Student: Which surface of the target, RNase III from Penicillium, does this nanobody cover?

The target sequence is: MSYPPGEEIPYTFEDESLRDEALEAASAFSKPEGNKRLALIGDAVLRLILYMHGYVRGWSTEQMSDLQSKIVGTNVNLVLVGFHRGLDRVIRPNPAQNYVQERLMATTMEAIIGAVYLDSGEDIVVTRQFIVDLGLLPDLPE

The starting nanobody is: DVQLQASGGGSVQAGGSLRLSCVASQNLDDFYLLGWYRQVPGSQRERVALINEDKTVYAGSVEGRFTISRDNAKNSIYLQMNNLKPEDSAVYYCRASNDGEYWGQGTQVTVSS

The two are predicted to dock like this:
């Protein structure tokens, strides 16, 4: 089931410049990094949240690593969730591209997580709830 | 070296149906993600439907009308398009990805009102 326009990102930003940055692909002529810096933050935060999920539940390191692989491993999960949210409607791709590439979708998912983390005042609880609302966590094993 | 051969396009009246086929030159399990995109001249290609082992994802404009499927024995993916509308007119491209990205040559779909 697809999401209607305007519901792609289930979070209201205080600093809209963070949202704008998260949705911008790298471009050689105007935005050389695009959303990549936010994606680095988001990747770290997402992995931390997933490890914490297993730690508080007493999982083995193998179980914790398996969750990482499932959610962020090949990027396929990030890509499918991002397209399901309809993020391809709001991402600003490199003008030289004629579609939203899968790698760009994966990077943007991480960038949005990073942007929420920063916008929330580095609030891991808010960011975890955002990741849940986004649809990344519904397949988590107990 | 991967080849994708798309077919099944044509002209139909609004409300009609078409089934697109895409045959890969190798086993579909070699790819992480498969799908269909479409393009109207002067616009970017847009995602229509994606499929992997577990999930399917559709563009909102086609959800409920289009169905993507795969047949590993025939190295093929399909797009069943029902209740076609003039705005569905486009060139449809199949796509497969793993470490590389591969596109079919496209097949034209034209829907008359």
């Amino acid at each position: 089931m697809s999401y209607p326009p305007g519901e792609e990102i289930p979070y209201t930003f205080e600093d809209e410049s963070l949202r704008d940055e998260a949705l911008e692909a790298a471009s050689a002529f105007s935005k050389p990094e695009g959303n990549k810096r936010l994606a680095l933050i988001g990747d770290a935060v997402l992995r931390l949240i997933l490890y914490m999920h297993g730690y508080v539940r007493g999982w083995s390191t193998e179980q914790m690593s398996d969750l990482q692989s499932k959610i962020v491993g090949t990027n396929v999960n990030l890509v499918l969730v991002g397209f399901h949210r309809g993020l391809d409607r709001v991402i600003r791709p490199n003008p030289a591209q004629n579609y939203v590439q899968e790698r760009l979708m994966a990077t943007t998912m991480e960038a949005i997580i990073g942007a929420v983390y920063l916008d929330s005042g580095e609030d891991i609880v808010v960011t975890r709830q955002f990741i849940v609302d986004l649809g990344l966590l519904p397949d988590l094993p107990e | 070296d991967v080849q994708l051969q798309a077919s099944g396009g044509g002209s139909v009246q609004a409300g009609g149906s078409l089934r697109l086929s895409c045959v890969a030159s190798q086993n579909l399990d070699d790819f992480y993600l498969l799908g269909w995109y479409r393009q109207v001249p002067g616009s970017q290609r847009e995602r229509v439907a994606l499929i992997n082992e577990d999930k399917t994802v559709y563009a909102g404009s086609v959800e409920g009308r289009f169905t993507i499927s795969r047949d590993n024995a025939k190295n093929s993916i399909y797009l069943q398009m029902n209740n076609l509308k003039p705005e569905d007119s486009a060139v449809y491209y199949c796509r497969a990805s793993n470490d590389g990205e591969y596109w079919g040559q496209g097949t034209q779909v034209t829907v008359s009102s």

Tutor: It covers a largely hydrophobic helical patch around target V76, L80, F83 and H84, along with D88, N98, Y99, E102 and the N-terminus. Numbering is sequential along each chain, with no antibody scheme. Every structure and binding outcome here is computed, and nothing is measured.

Student: What does N52I/S97I in the binder do to affinity?

Tutor: It sharply reduces predicted affinity. Originally, binder N52 rests against target L80, and binder S97 hydrogen-bonds to target E102. The mutant has no reliable placement, and neither edit can be singled out.

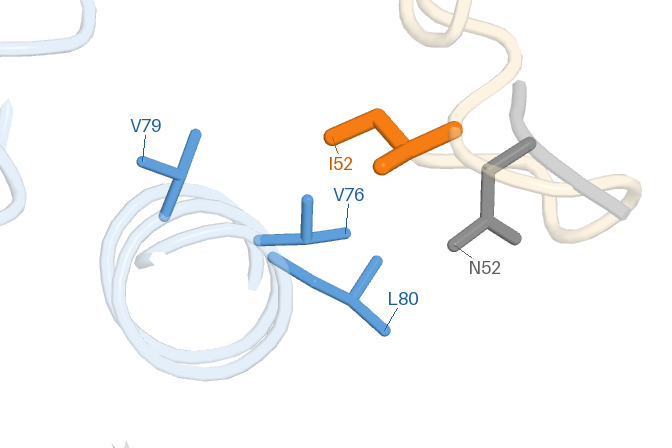
Binder edit N52I near target V76, V79 and L80, with the old side chain gray, the new one orange and target residues blue. Only one of the repeated predictions is pictured each time, with dashes for its possible hydrogen bonds; the discussion ignores those that don't recur across predictions.

Student: Does L50A/K55H lose or gain affinity relative to the running best?

Tutor: It loses a great deal in the prediction. Binder L50 and K55 both touch target L80, and the leucine also reaches target F83. The mutant cannot be placed with confidence, perhaps because it covers less of this patch.

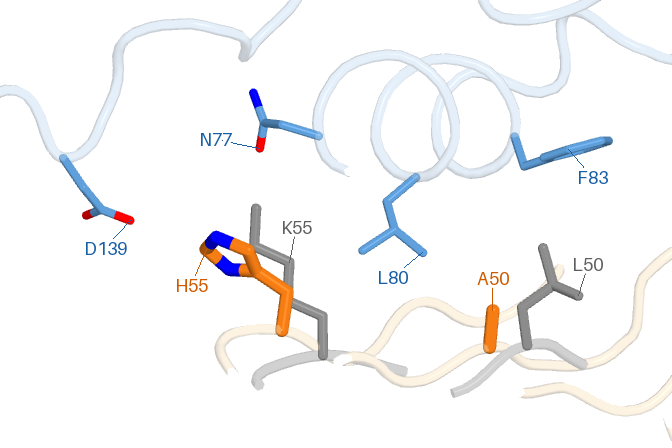
Binder edits L50A/K55H with target N77, L80, F83 and D139.

Student: Suppose I order L50K. Does it bind better or worse?

Tutor: Far worse; predicted binding drops, and no dependable complex emerges. The likely cause is a charge where leucine meets the nonpolar target L80 and F83.

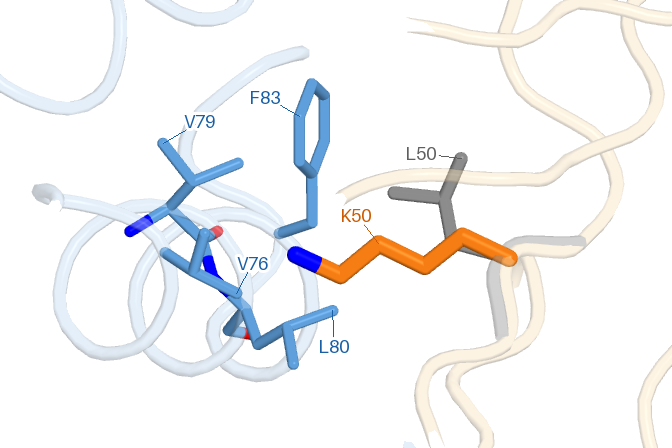
Binder edit L50K, laid onto the earlier design's pose, with target V76, V79, L80 and F83.

Student: What does L33I do to affinity?

Tutor: It raises predicted affinity, making this the running best. In CDR1, leucine touches target L80 and E102; isoleucine keeps both and adds V76 and V79. Branching nearer the backbone seems to fit this helix better, although binder R95 trades its hydrogen bond to target Y99 for packing against target E102.

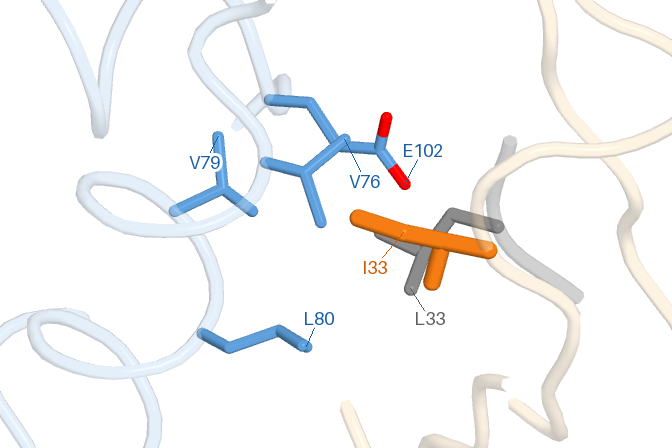
Binder edit L33I with target V76, V79, L80 and E102.

Student: Does adding N52H/V57P lose or gain affinity?

Tutor: It gains predicted affinity, and both edits carry forward. In CDR2, histidine reaches target V76 as well as L80, while proline keeps valine's contacts with target L80, F83 and H84. Binder L50 slips off target L80. The ring's wider reach may help, but the credit cannot be divided.

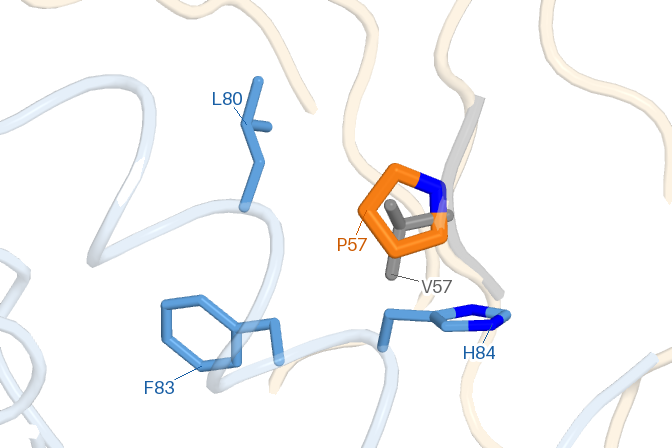
Binder edit V57P with target L80, F83 and H84.

Student: Would P57I/S97T bind better or worse than the running best?

Tutor: Much worse, as modelled. Isoleucine meets the same target residues as proline, but threonine only grazes target E102, where serine makes a hydrogen bond. Binder I33 also loses target V76 and E102. New contacts, including a salt bridge from binder E101 to target R103, apparently fail to compensate.

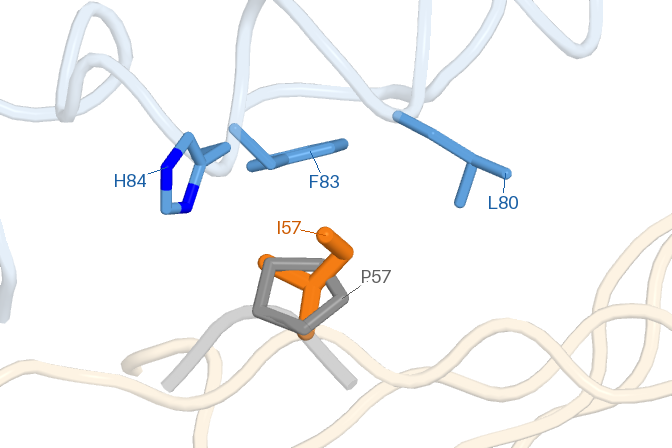
Binder edit P57I with target L80, F83 and H84.

Student: How does R95Y/E101F affect affinity?

Tutor: It greatly reduces computed affinity, leaving the binding mode uncertain. Binder R95 forms a salt bridge with target E102, and binder E101 hydrogen-bonds to target Y99. Two uncharged rings in CDR3 probably cannot replace those polar pairings.

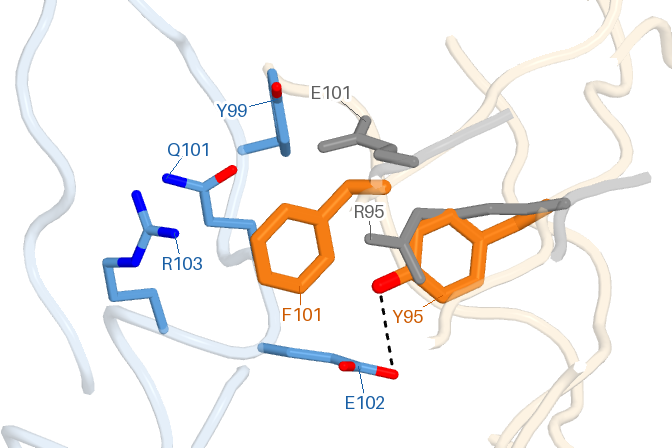
Binder edits R95Y/E101F with target Y99, Q101, E102 and R103.

Student: Is L50Y/S97R a loss or a gain?

Tutor: A large predicted loss, with no trustworthy pose. Binder L50 lies against target F83, and binder S97 hydrogen-bonds to target E102. Both replacements are bulkier, so crowding is plausible, even though arginine could in principle pair with glutamate.

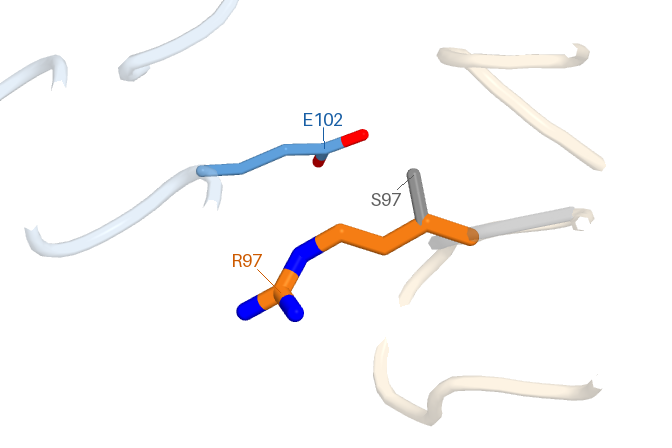
Binder edit S97R, laid onto the earlier design's pose, with target E102.

Student: If I order K55F/R95K, should I expect better or worse binding?

Tutor: Better; predicted binding improves, and both edits join the running best. Binder F55 touches target H84 in addition to L80, while binder K95 keeps the salt bridge to target E102 without arginine's packing. Binder L50 regains target L80, though binder E101 now sits near the like-charged target E102. Broader coverage of the helix may explain the gain, but neither edit is isolated.

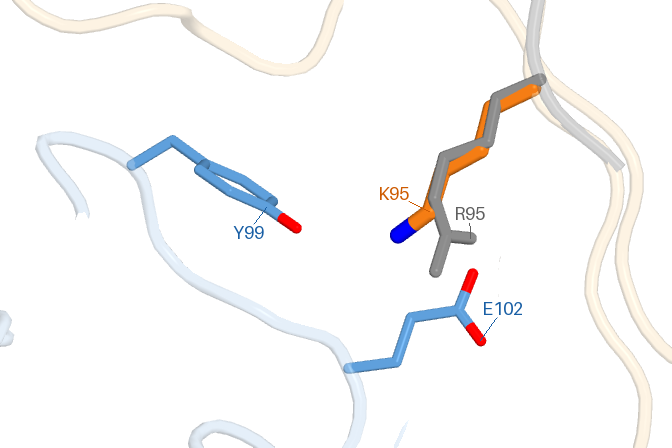
Binder edit R95K with target Y99 and E102.

Student: What does I33N/F55L do to affinity?

Tutor: It cuts predicted affinity steeply, and the mutant finds no convincing placement. Asparagine puts a polar amide where isoleucine meets target V76, V79 and L80, and leucine replaces the ring against target L80 and H84. Either could be responsible.

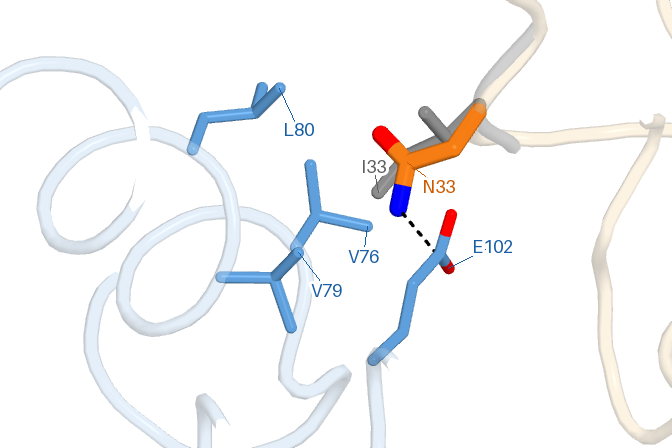
Binder edit I33N with target V76, V79, L80 and E102.

Student: Does F55K/P57T lose or gain affinity?

Tutor: It loses predicted affinity. Binder F55 and P57 each touch target L80 and H84. Here lysine makes no lasting contact and threonine keeps only H84, suggesting that uncovering target L80 is costly.

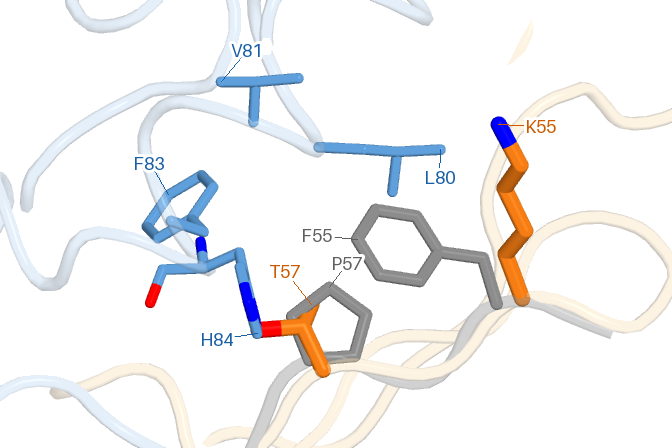
Binder edits F55K/P57T with target L80, V81, F83 and H84.

Student: Is Y32R/I33L a better or worse binder?

Tutor: Worse; modelled binding drops. Arginine retains tyrosine's contact with target V76, but leucine gives up target V76 and V79, and binder L50 loses target L80. The contacts point toward position 33 without clearing the arginine.

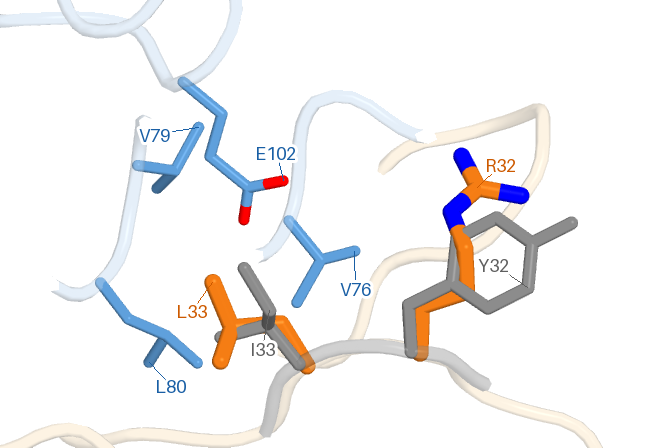
Binder edits Y32R/I33L with target V76, V79, L80 and E102.

Student: What happens to affinity with I33D?

Tutor: It is predicted to fall drastically, with no reliable complex. Aspartate would bring a negative charge against the nonpolar target V76, V79 and L80, and near the acidic E102. Both burial and repulsion probably count against it.

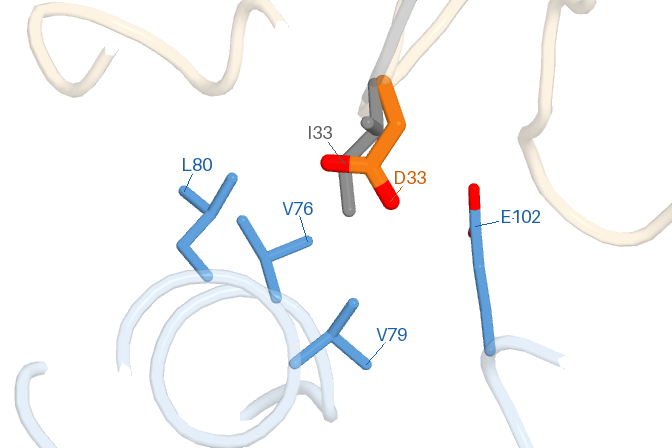
Binder edit I33D, laid onto the earlier design's pose, with target V76, V79, L80 and E102.

Student: Does I33Y/E101F gain or lose against the running best?

Tutor: It loses heavily in the prediction, and its pose is unresolved. Tyrosine may be too large for isoleucine's place on the target helix, while phenylalanine cannot make glutamate's hydrogen bond to target Y99.

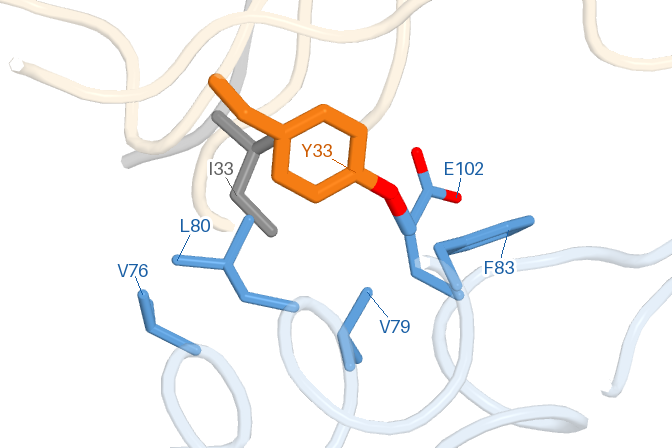
Binder edit I33Y with target V76, V79, L80, F83 and E102.

Student: Would I33L alone bind better or worse?

Tutor: Worse; expected binding drops. Leucine keeps target L80 and E102 but misses V76 and V79, and binder L50 again loses target L80. Since leucine and isoleucine are isomers, shape appears to matter here beyond hydrophobicity.

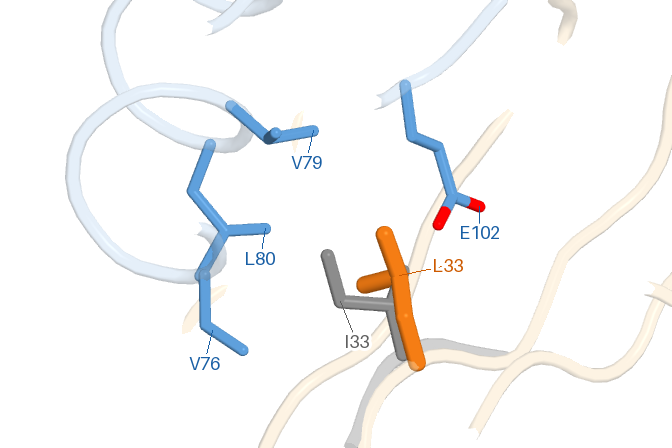
Binder edit I33L with target V76, V79, L80 and E102.

Student: What does Y32I/F55Y do to affinity?

Tutor: It leaves predicted affinity about the same, so the running best stands. Binder position 32 still touches target V76, and the new ring at 55 still meets target L80 and H84. Binder I33 loses target V76 and binder L50 loses target L80; the contacts don't explain why that costs so little.

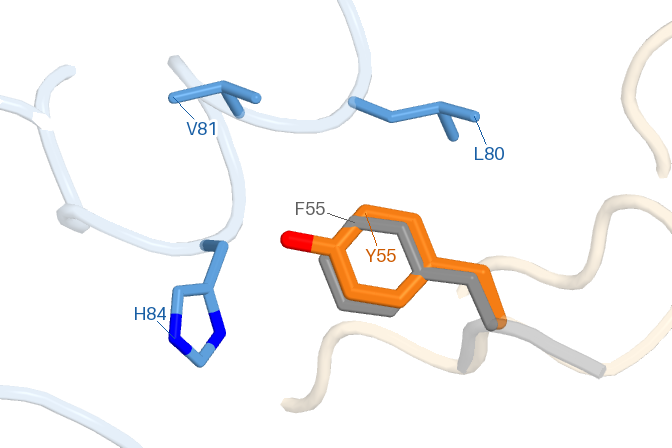
Binder edit F55Y with target L80, V81 and H84.

Student: Does I33A/F55I lose or gain affinity?

Tutor: It loses much of its computed affinity and has no credible placement. Alanine is probably too short to span target V76, V79 and L80 as binder I33 does, and the ring against target H84 goes too.

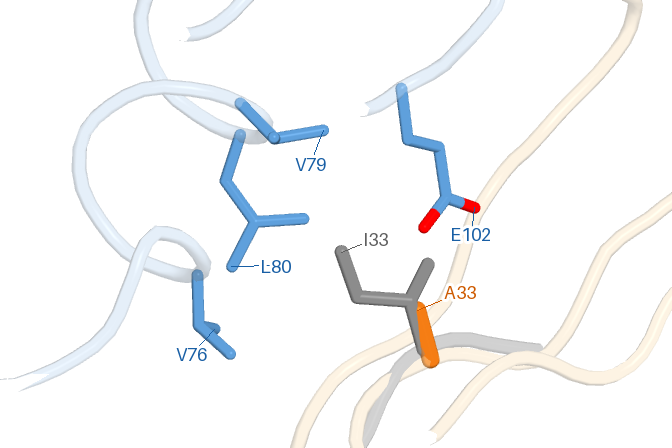
Binder edit I33A, laid onto the earlier design's pose, with target V76, V79, L80 and E102.

Student: I'm weighing I33L/E101D. Does it bind better or worse?

Tutor: Worse; predicted binding drops. Leucine here touches only target E102. The shorter aspartate loses the hydrogen bond to target Y99 yet stays near target E102's negative charge. Binder K95 and Y37 pick up contacts with target Y99, seemingly too little to compensate.

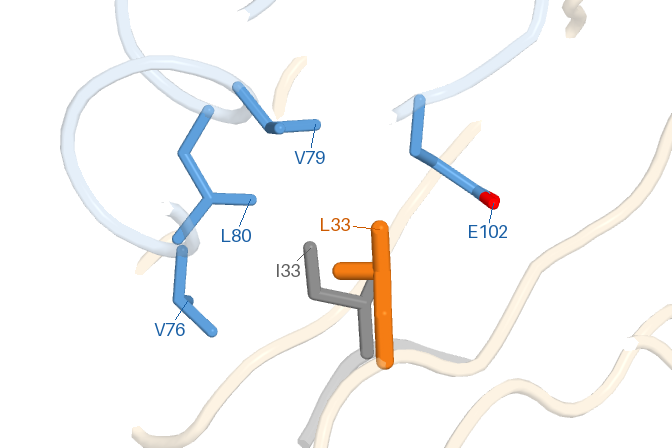
Binder edit I33L with target V76, V79, L80 and E102.

Student: Which design is best overall?

Tutor: The one carrying L33I/N52H/K55F/V57P/R95K, which is predicted to bind far better than the start and has a confidently modelled interface.

Its sequence is: DVQLQASGGGSVQAGGSLRLSCVASQNLDDFYILGWYRQVPGSQRERVALIHEDFTPYAGSVEGRFTISRDNAKNSIYLQMNNLKPEDSAVYYCKASNDGEYWGQGTQVTVSS

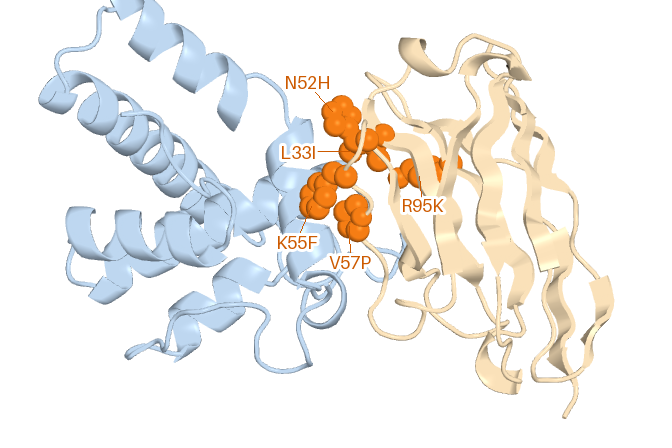
The whole final complex, with the target pale blue, the binder pale orange and side chains that differ from the start as orange spheres.

Student: So what does this target want from a binder?

Tutor: The predictions favor close, mostly nonpolar coverage of target V76, V79, L80, F83 and H84. The clearest preference is for isoleucine at binder position 33, with leucine retained at 50. Paired edits support histidine at 52, an aromatic ring at 55 and proline at 57, while 32 seems to accept isoleucine as well as tyrosine.

Around that patch, they favor polar partners: a positive residue at binder 95 and serine at 97 for target E102, and glutamate at binder 101 for target Y99. The binder's framework contributes too, although no edit probes it: R45 pairs with the backbone of target N98, R47 with target D88, E63 with the target's N-terminus, and W103 with target Y99.

They disfavor charge at binder 33 or 50, and even leucine at 33. With less certainty, because those edits come in pairs, they also disfavor much smaller or larger residues at either position, and replacing the polar CDR3 contacts with hydrophobic side chains.